# Editing a minibinder against a Pleurocapsales nuclease

The target is a nuclease from the cyanobacterial order Pleurocapsales, or possibly one domain of it.

Target sequence: MNFLRKICLICCCCFWLCSCQNSDLPSTIKAKVKRVVSGQTIEVWLNQADHSSSKETVRIIGINAPDLQQSPWGKAAQQKLEQLISPKVSTIQLQLEKRDRFNRYLAHIWHDGTLISEQLVKEGYVLADTNYPNQYSQRLWYAQEYARLMGYGIWNPQQPMRESPDQFRSQKK

Starting binder, 64 residues: QSISPVELQVFFERFFKVYDELVANNPDGLDDDELFLKAAEEAAIFVAELNAIYKKLWGDDYDQ

Computed backbone of the complex, before any changes:
Amino acid sequence: MNFLRKICLICCCCFWLCSCQNSDLPSTIKAKVKRVVSGQTIEVWLNQADHSSSKETVRIIGINAPDLQQSPWGKAAQQKLEQLISPKVSTIQLQLEKRDRFNRYLAHIWHDGTLISEQLVKEGYVLADTNYPNQYSQRLWYAQEYARLMGYGIWNPQQPMRESPDQFRSQKK
Amino acid sequence: QSISPVELQVFFERFFKVYDELVANNPDGLDDDELFLKAAEEAAIFVAELNAIYKKLWGDDYDQ
């Protein structure tokens, strides 16, 4: 039947698109989530050589989360990140890049094989950051296109986030 | 005028969702070819409308 052949062809195309694998695994360190500050910033505990833990602040690379005061999207992004990496329960893998001038780690976050930035973008909770290329930029661009087309979160036509996070922050007192 | 891989993926995800719903609830008694065409049309409109809404609501300068 022509219909079954069309479905089979479609399924093969979808399988091909999903079969991309990166054979070069990133170097990561483990950290325990202390607190989710916003949709793009967390606090973690890192183990030190003396068996103590240090509190560190992590800024997720490649995303631009709505401001916490940018209702309802800011809180929604924070809560979604809390669901993905539950505070005081989750141990995550940090792919560290550098520290910023505020002494925060700039990192990619991995949990259960998931790139957390990509998941947040794909579900429409945060924007992909176009201004600073990173090794996952294309994944984040595709994730944002998906969220936009599906009308998720920020991209919901019934409640669109019309101000970008940068525009909103520039107008804050 | 190329169709992105993501647009194609979203089209087919929407298409199968709509087709399954139409098969499950077919009050007009449409045949298989008619159901296929209806689902394809709805999926194409879905993608086109969201592209148009994006352009209208966020324009070219959003998060530049």

The site centers on a target helix bearing Y142, E145, Y146, R148, L149 and M150, followed by a loop containing W155, P157 and P160. The starting binder lays two helices against this surface and also reaches the target's N-terminal segment. All structures and outcomes here are computational predictions, not measurements.

Each candidate is made from, and compared with, the running best. Edits always name binder residues.

## 1. V6L/N51R

Binder V6 rests against target Y142, E145 and Y146, while N51 hydrogen-bonds to target R148. The modelled interface deteriorates, and no reliable pose emerges. Leucine may crowd the valine's niche, or arginine may repel R148.

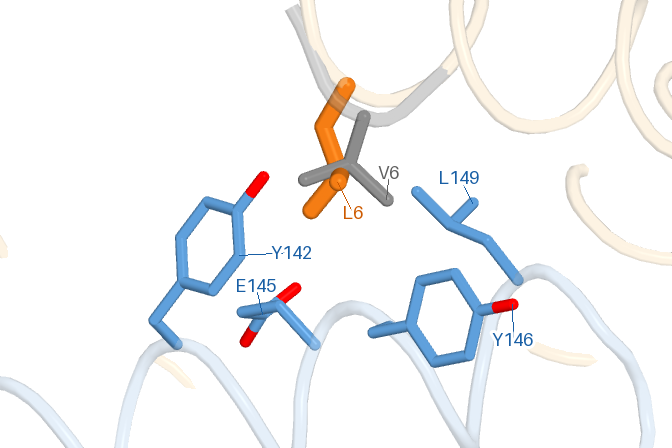
V6L beside target Y142, E145, Y146 and L149, with the old side chain gray, the new one orange and target residues blue. These views use one predicted model apiece and draw its polar contacts as dashes; the text counts only contacts that most of the models share.

## 2. F12L/Y54M

F12 touches target I10, and Y54 lies against target R148 and W155. Predicted affinity falls, with the binder's placement uncertain. Both edits remove aromatic rings, and methionine may poorly replace a flat face suited to arginine and tryptophan.

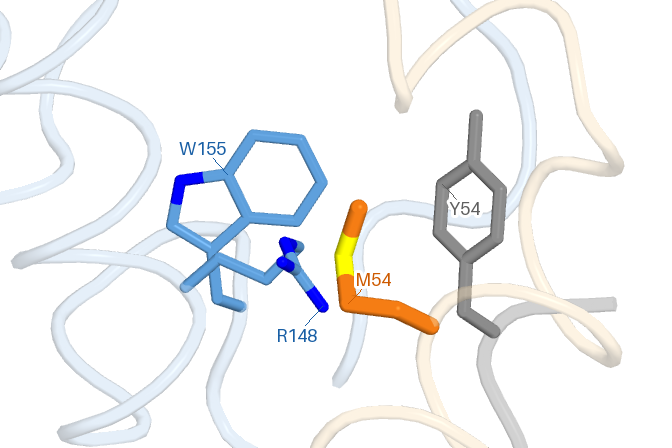
Y54M with target R148 and W155.

## 3. Q9R/L57F/D63E

Q9 contacts target Y146, L57 meets target P160, and D63 only grazes target T130, S164 and D166. The combination is predicted to be damaging. Without a dependable pose, the contacts cannot say which edit is responsible.

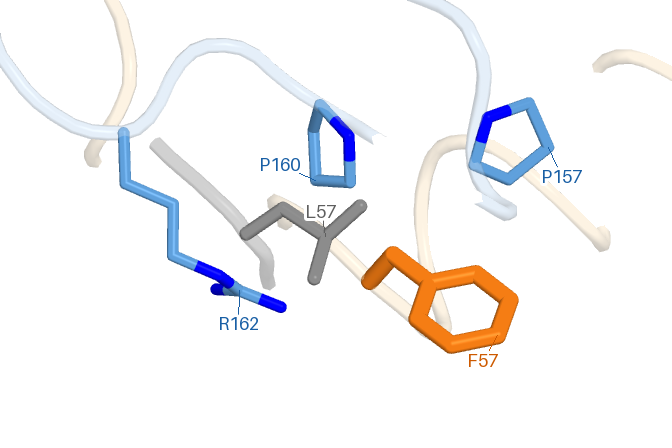
L57F near target P157, P160 and R162.

## 4. F16Y/L57K

F16 sits against target I7 and I10, and L57 against target P160. The modelled interface deteriorates, leaving no trustworthy arrangement. Both edits add polarity at nonpolar contacts, which may be costly.

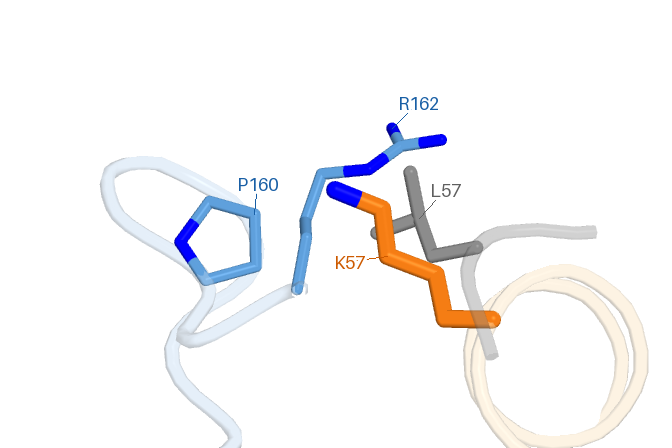
L57K laid onto the earlier design's pose, with target P160 and R162.

## 5. V6H/V10F

These valines flank target Y146, with V6 also touching Y142 and E145, and V10 reaching L149 and M150. Predicted affinity falls, and the complex is not reliably placed. Rings may be too bulky where the helices approach closely.

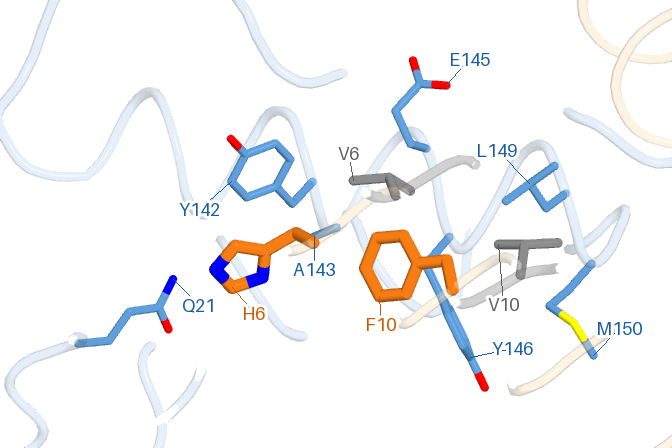
V6H and V10F among target residues including Y142, E145, Y146, L149 and M150.

## 6. F12V/N51D

F12 leans on target I10, and N51 supplies a hydrogen bond to target R148. The pair is predicted to be damaging, with no convincing pose. Aspartate could in principle pair with R148, but any such benefit does not offset the overall loss, which may involve the missing ring.

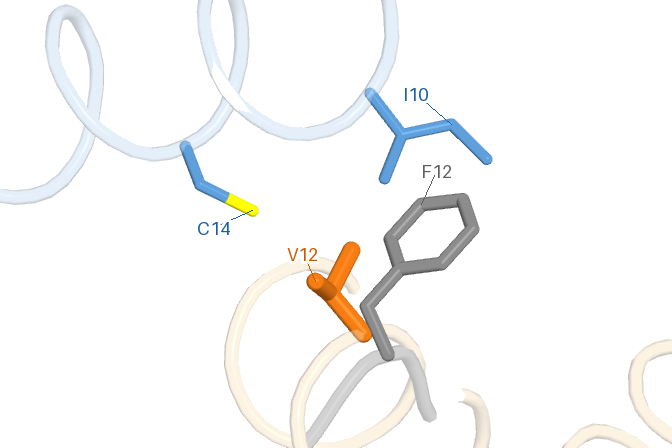
F12V near target I10 and C14.

## 7. V10W/Y62N

V10 nestles against target Y146, L149 and M150. Y62 contacts target L127, W155 and R162 through S164, and hydrogen-bonds to the M161 backbone. The modelled interface deteriorates and its geometry becomes uncertain. Tryptophan may overfill one spot while asparagine underfills the other.

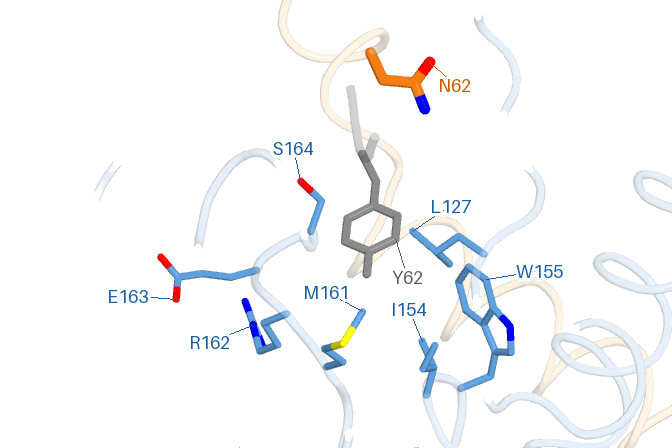
Y62N laid onto the earlier design's pose, near target residues including L127, W155 and M161 through S164.

## 8. V6I/W58Y/Y62F

V6 meets target Y142, E145 and Y146. W58 lies against target W155 and P160, and both it and Y62 hydrogen-bond to the target's M161 backbone. Predicted affinity falls, without a credible pose. These substitutions look conservative, but phenylalanine lacks the hydroxyl of Y62, and tyrosine repositions the hydrogen-bond donor of W58, so both bonds may suffer.

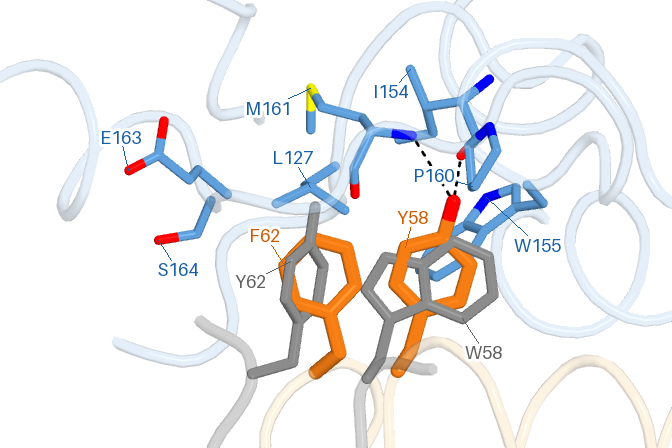
W58Y and Y62F near target residues including L127, W155, P160 and M161.

## 9. L50K/D63E

L50 rests on target L149, while D63 skims target T130, S164 and D166. Predicted affinity rises sharply, and this candidate becomes the running best, carrying both edits forward.

K50 keeps the L149 contact, presumably through its hydrocarbon stem, and E63 brushes target T130, Q144 and W155. Binder F12, Y19 and F36 lose their contacts with target I10 or F3. These changes do not explain so large a gain, and neither edit is tested alone.

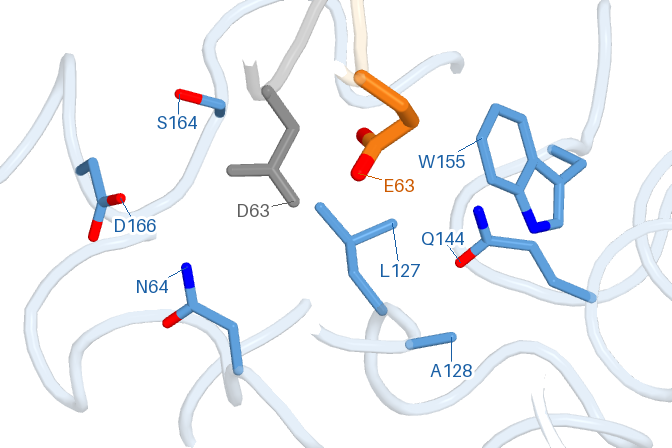
D63E near target residues including Q144, W155, S164 and D166.

## 10. N51Y/W58L/E63R

In the running best, N51 only grazes target R148 and L149, and E63 lightly touches target T130, Q144 and W155. W58 engages target W155, P160 and the M161 backbone. The modelled interface deteriorates severely.

The binder shifts. Y51 settles against L149, but L58 only brushes R148 and W155, and R63 finds no stable partner. Binder S4 loses its hydrogen bond to target E145. Removing the broad, hydrogen-bonding indole at 58 is a plausible cause.

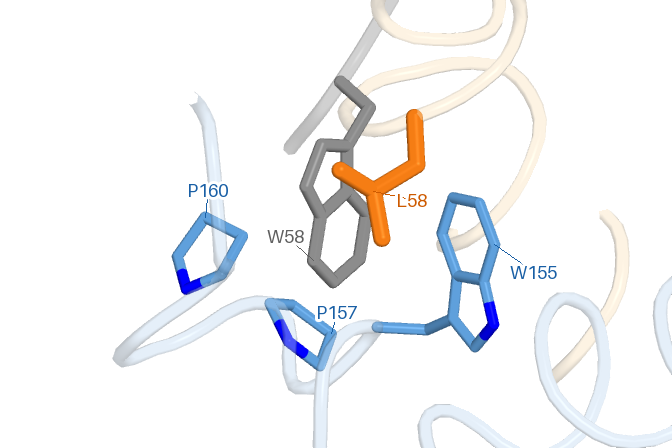
W58L with target W155, P157 and P160, the old binder laid onto the new pose.

## 11. E7V/W58I

E7 sits near the similarly charged target E145, while W58 holds the target loop at W155, P160 and M161. The edits are predicted to be highly damaging.

In a shifted pose, V7 skims target L149 and I58 scarcely reaches target R148. Binder Y54 and L57 leave target W155 and P157, respectively. Any relief of repulsion seems outweighed by losing tryptophan again.

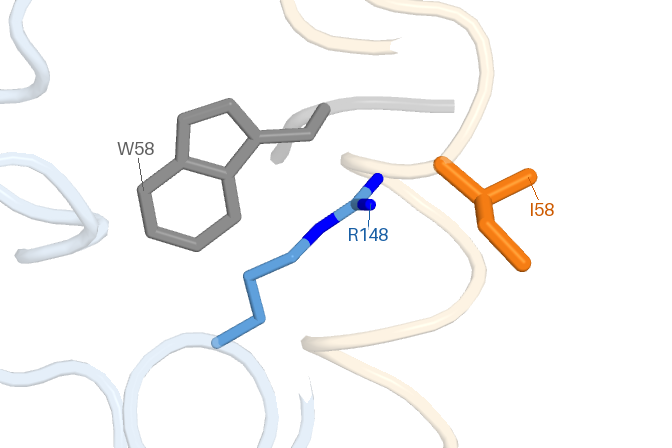
W58I with target R148, the old binder laid onto the new pose.

## 12. E7D/E13G/L57E

E7 neighbors target E145, E13 both touches and hydrogen-bonds to target Y146, and L57 covers target P157 and P160. Predicted affinity falls steeply.

The pose moves, and D7 only grazes target L149. E57 keeps P157 and forms a salt bridge with target R162, but G13 makes no lasting contact and W58 loses its bond to the target's M161 backbone. Glycine may both remove a Y146 anchor and loosen the binder's helix.

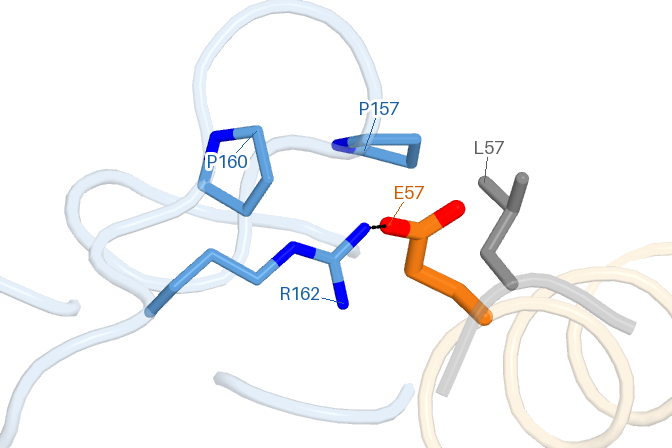
L57E with target P157, P160 and R162, the old binder laid onto the new pose.

## 13. E7Y/V10I/N51S

E7 lies close to target E145, V10 contacts target Y146, L149 and M150, and N51 brushes target R148 and L149. The modelled interface deteriorates.

Y7 now rests on L149, I10 keeps the valine's partners, and S51 skims L149. The binder shifts, however: L57 leaves target P160, Y62 leaves target L127, and W58 loses its M161 bond. Extra bulk on the first helix may displace the binder from the loop.

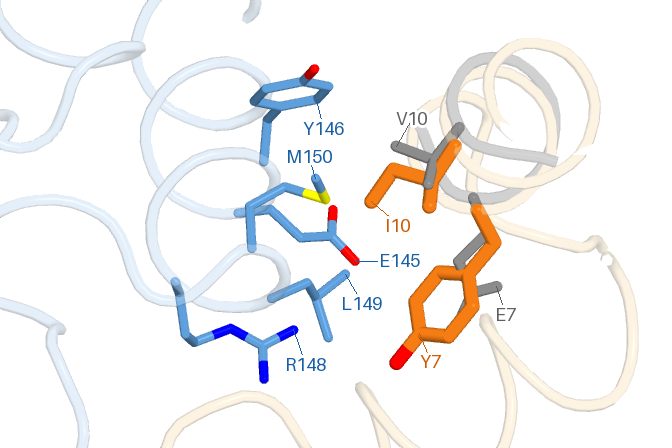
E7Y and V10I with target E145, Y146, R148, L149 and M150, the old binder laid onto the new pose.

## 14. P5Q/V10Y/Y54G

P5 lightly touches target Y142, V10 fits against target Y146, L149 and M150, and Y54 meets target R148 and W155. This set is predicted to be severely damaging, and no reliable pose remains. Crowding at 10 and removal of the ring at 54 could each contribute.

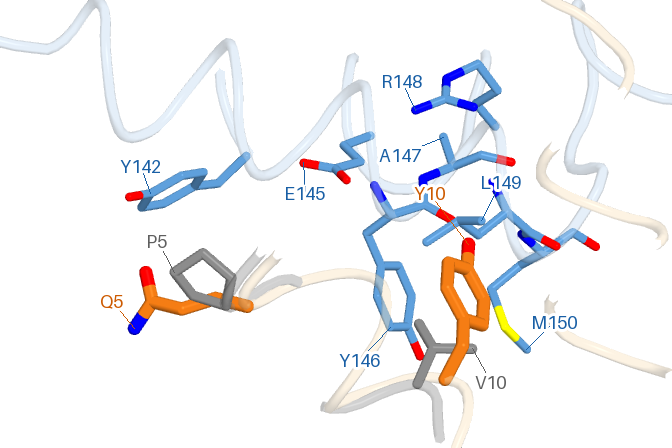
P5Q and V10Y laid onto the earlier design's pose, near target Y142 and E145 through M150.

## 15. F46W/L57V/E63S

F46 just reaches target L149, L57 spans target P157 and P160, and E63 skims target T130, Q144 and W155. Predicted affinity falls.

W46 gains target M150, and S63 keeps the same faint contacts. V57 retains P160 and makes a backbone hydrogen bond to target R162, but gives up P157. Binder F12 and F16 pick up target C12 and L9. The P157 loss may matter, though the contacts offer no clear explanation.

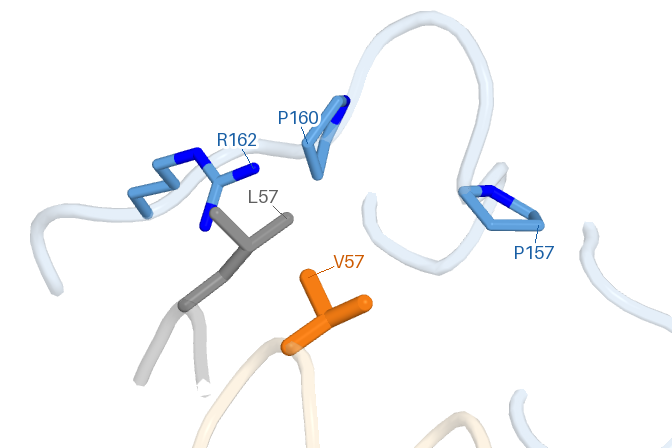
L57V near target P157, P160 and R162.

## 16. E7L/N51Y/L57F

E7 remains near target E145, N51 grazes target R148 and L149, and L57 contacts target P157 and P160. The combination is predicted to be advantageous and becomes the running best.

The pose shifts, placing L7 and Y51 against L149 and F57 against P157. Binder F46 and K50 gain target M150, and Q1 meets target W141. Binder S4, I53 and Y54 lose their links to target E145, P157 and W155, respectively.

Removing repulsion while covering L149 and retaining W58 plausibly helps. Yet N51Y and L57F each appear in an earlier losing candidate, so the credit belongs to the combination.

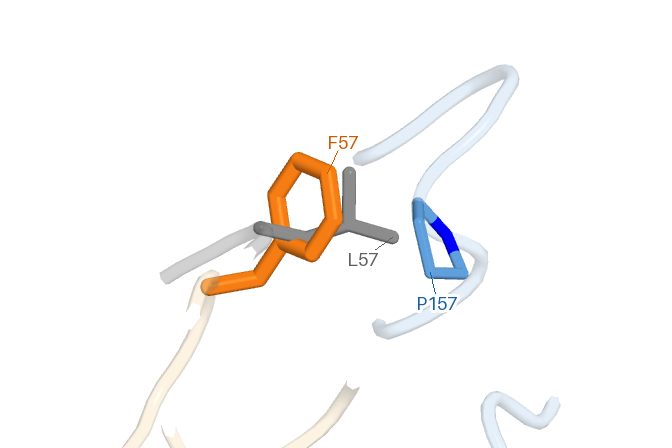
L57F with target P157, the old binder laid onto the new pose.

## The resulting design

The overall best is candidate 16, carrying E7L/L50K/N51Y/L57F/D63E. Its predicted binding is far stronger than the starting design's, and its interface is modelled with confidence.

Final sequence: QSISPVLLQVFFERFFKVYDELVANNPDGLDDDELFLKAAEEAAIFVAEKYAIYKKFWGDDYEQ

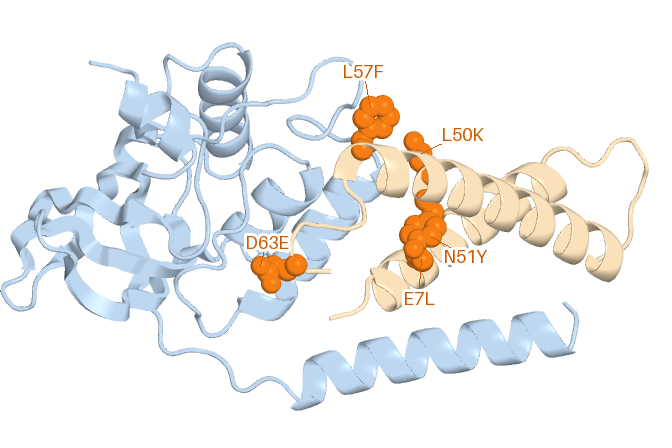
The final complex, with the target pale blue, the binder pale orange and side chains that differ from the start as orange spheres.

## What the target wants from a binder

Because edits always arrive in groups, preferences at single positions remain inferences. Along the target helix, the predictions favor compact valines at binder positions 6 and 10, and a hydrogen-bonding E13 beside target Y146. They also favor nonpolar coverage of target L149 and M150, supplied by binder L7, F46, Y51 and the stem of K50.

Toward the loop, the predictions favor aromatic side chains. Binder Y54 lies against target R148 and L149 and hydrogen-bonds to E145, while F57 meets target P157. Binder W58 contacts target R148, W155 and P160, with backbone-mediated hydrogen bonds to R148 and W155. Binder D61 adds a salt bridge to R148.

The predictions argue against enlarging positions 6 or 10, replacing Y54 or W58, putting glycine at 13, or placing a charge at 57. They favor new contacts that preserve the hold on both helix and loop, since an added salt bridge or hydrophobic contact can still accompany a fall in predicted affinity.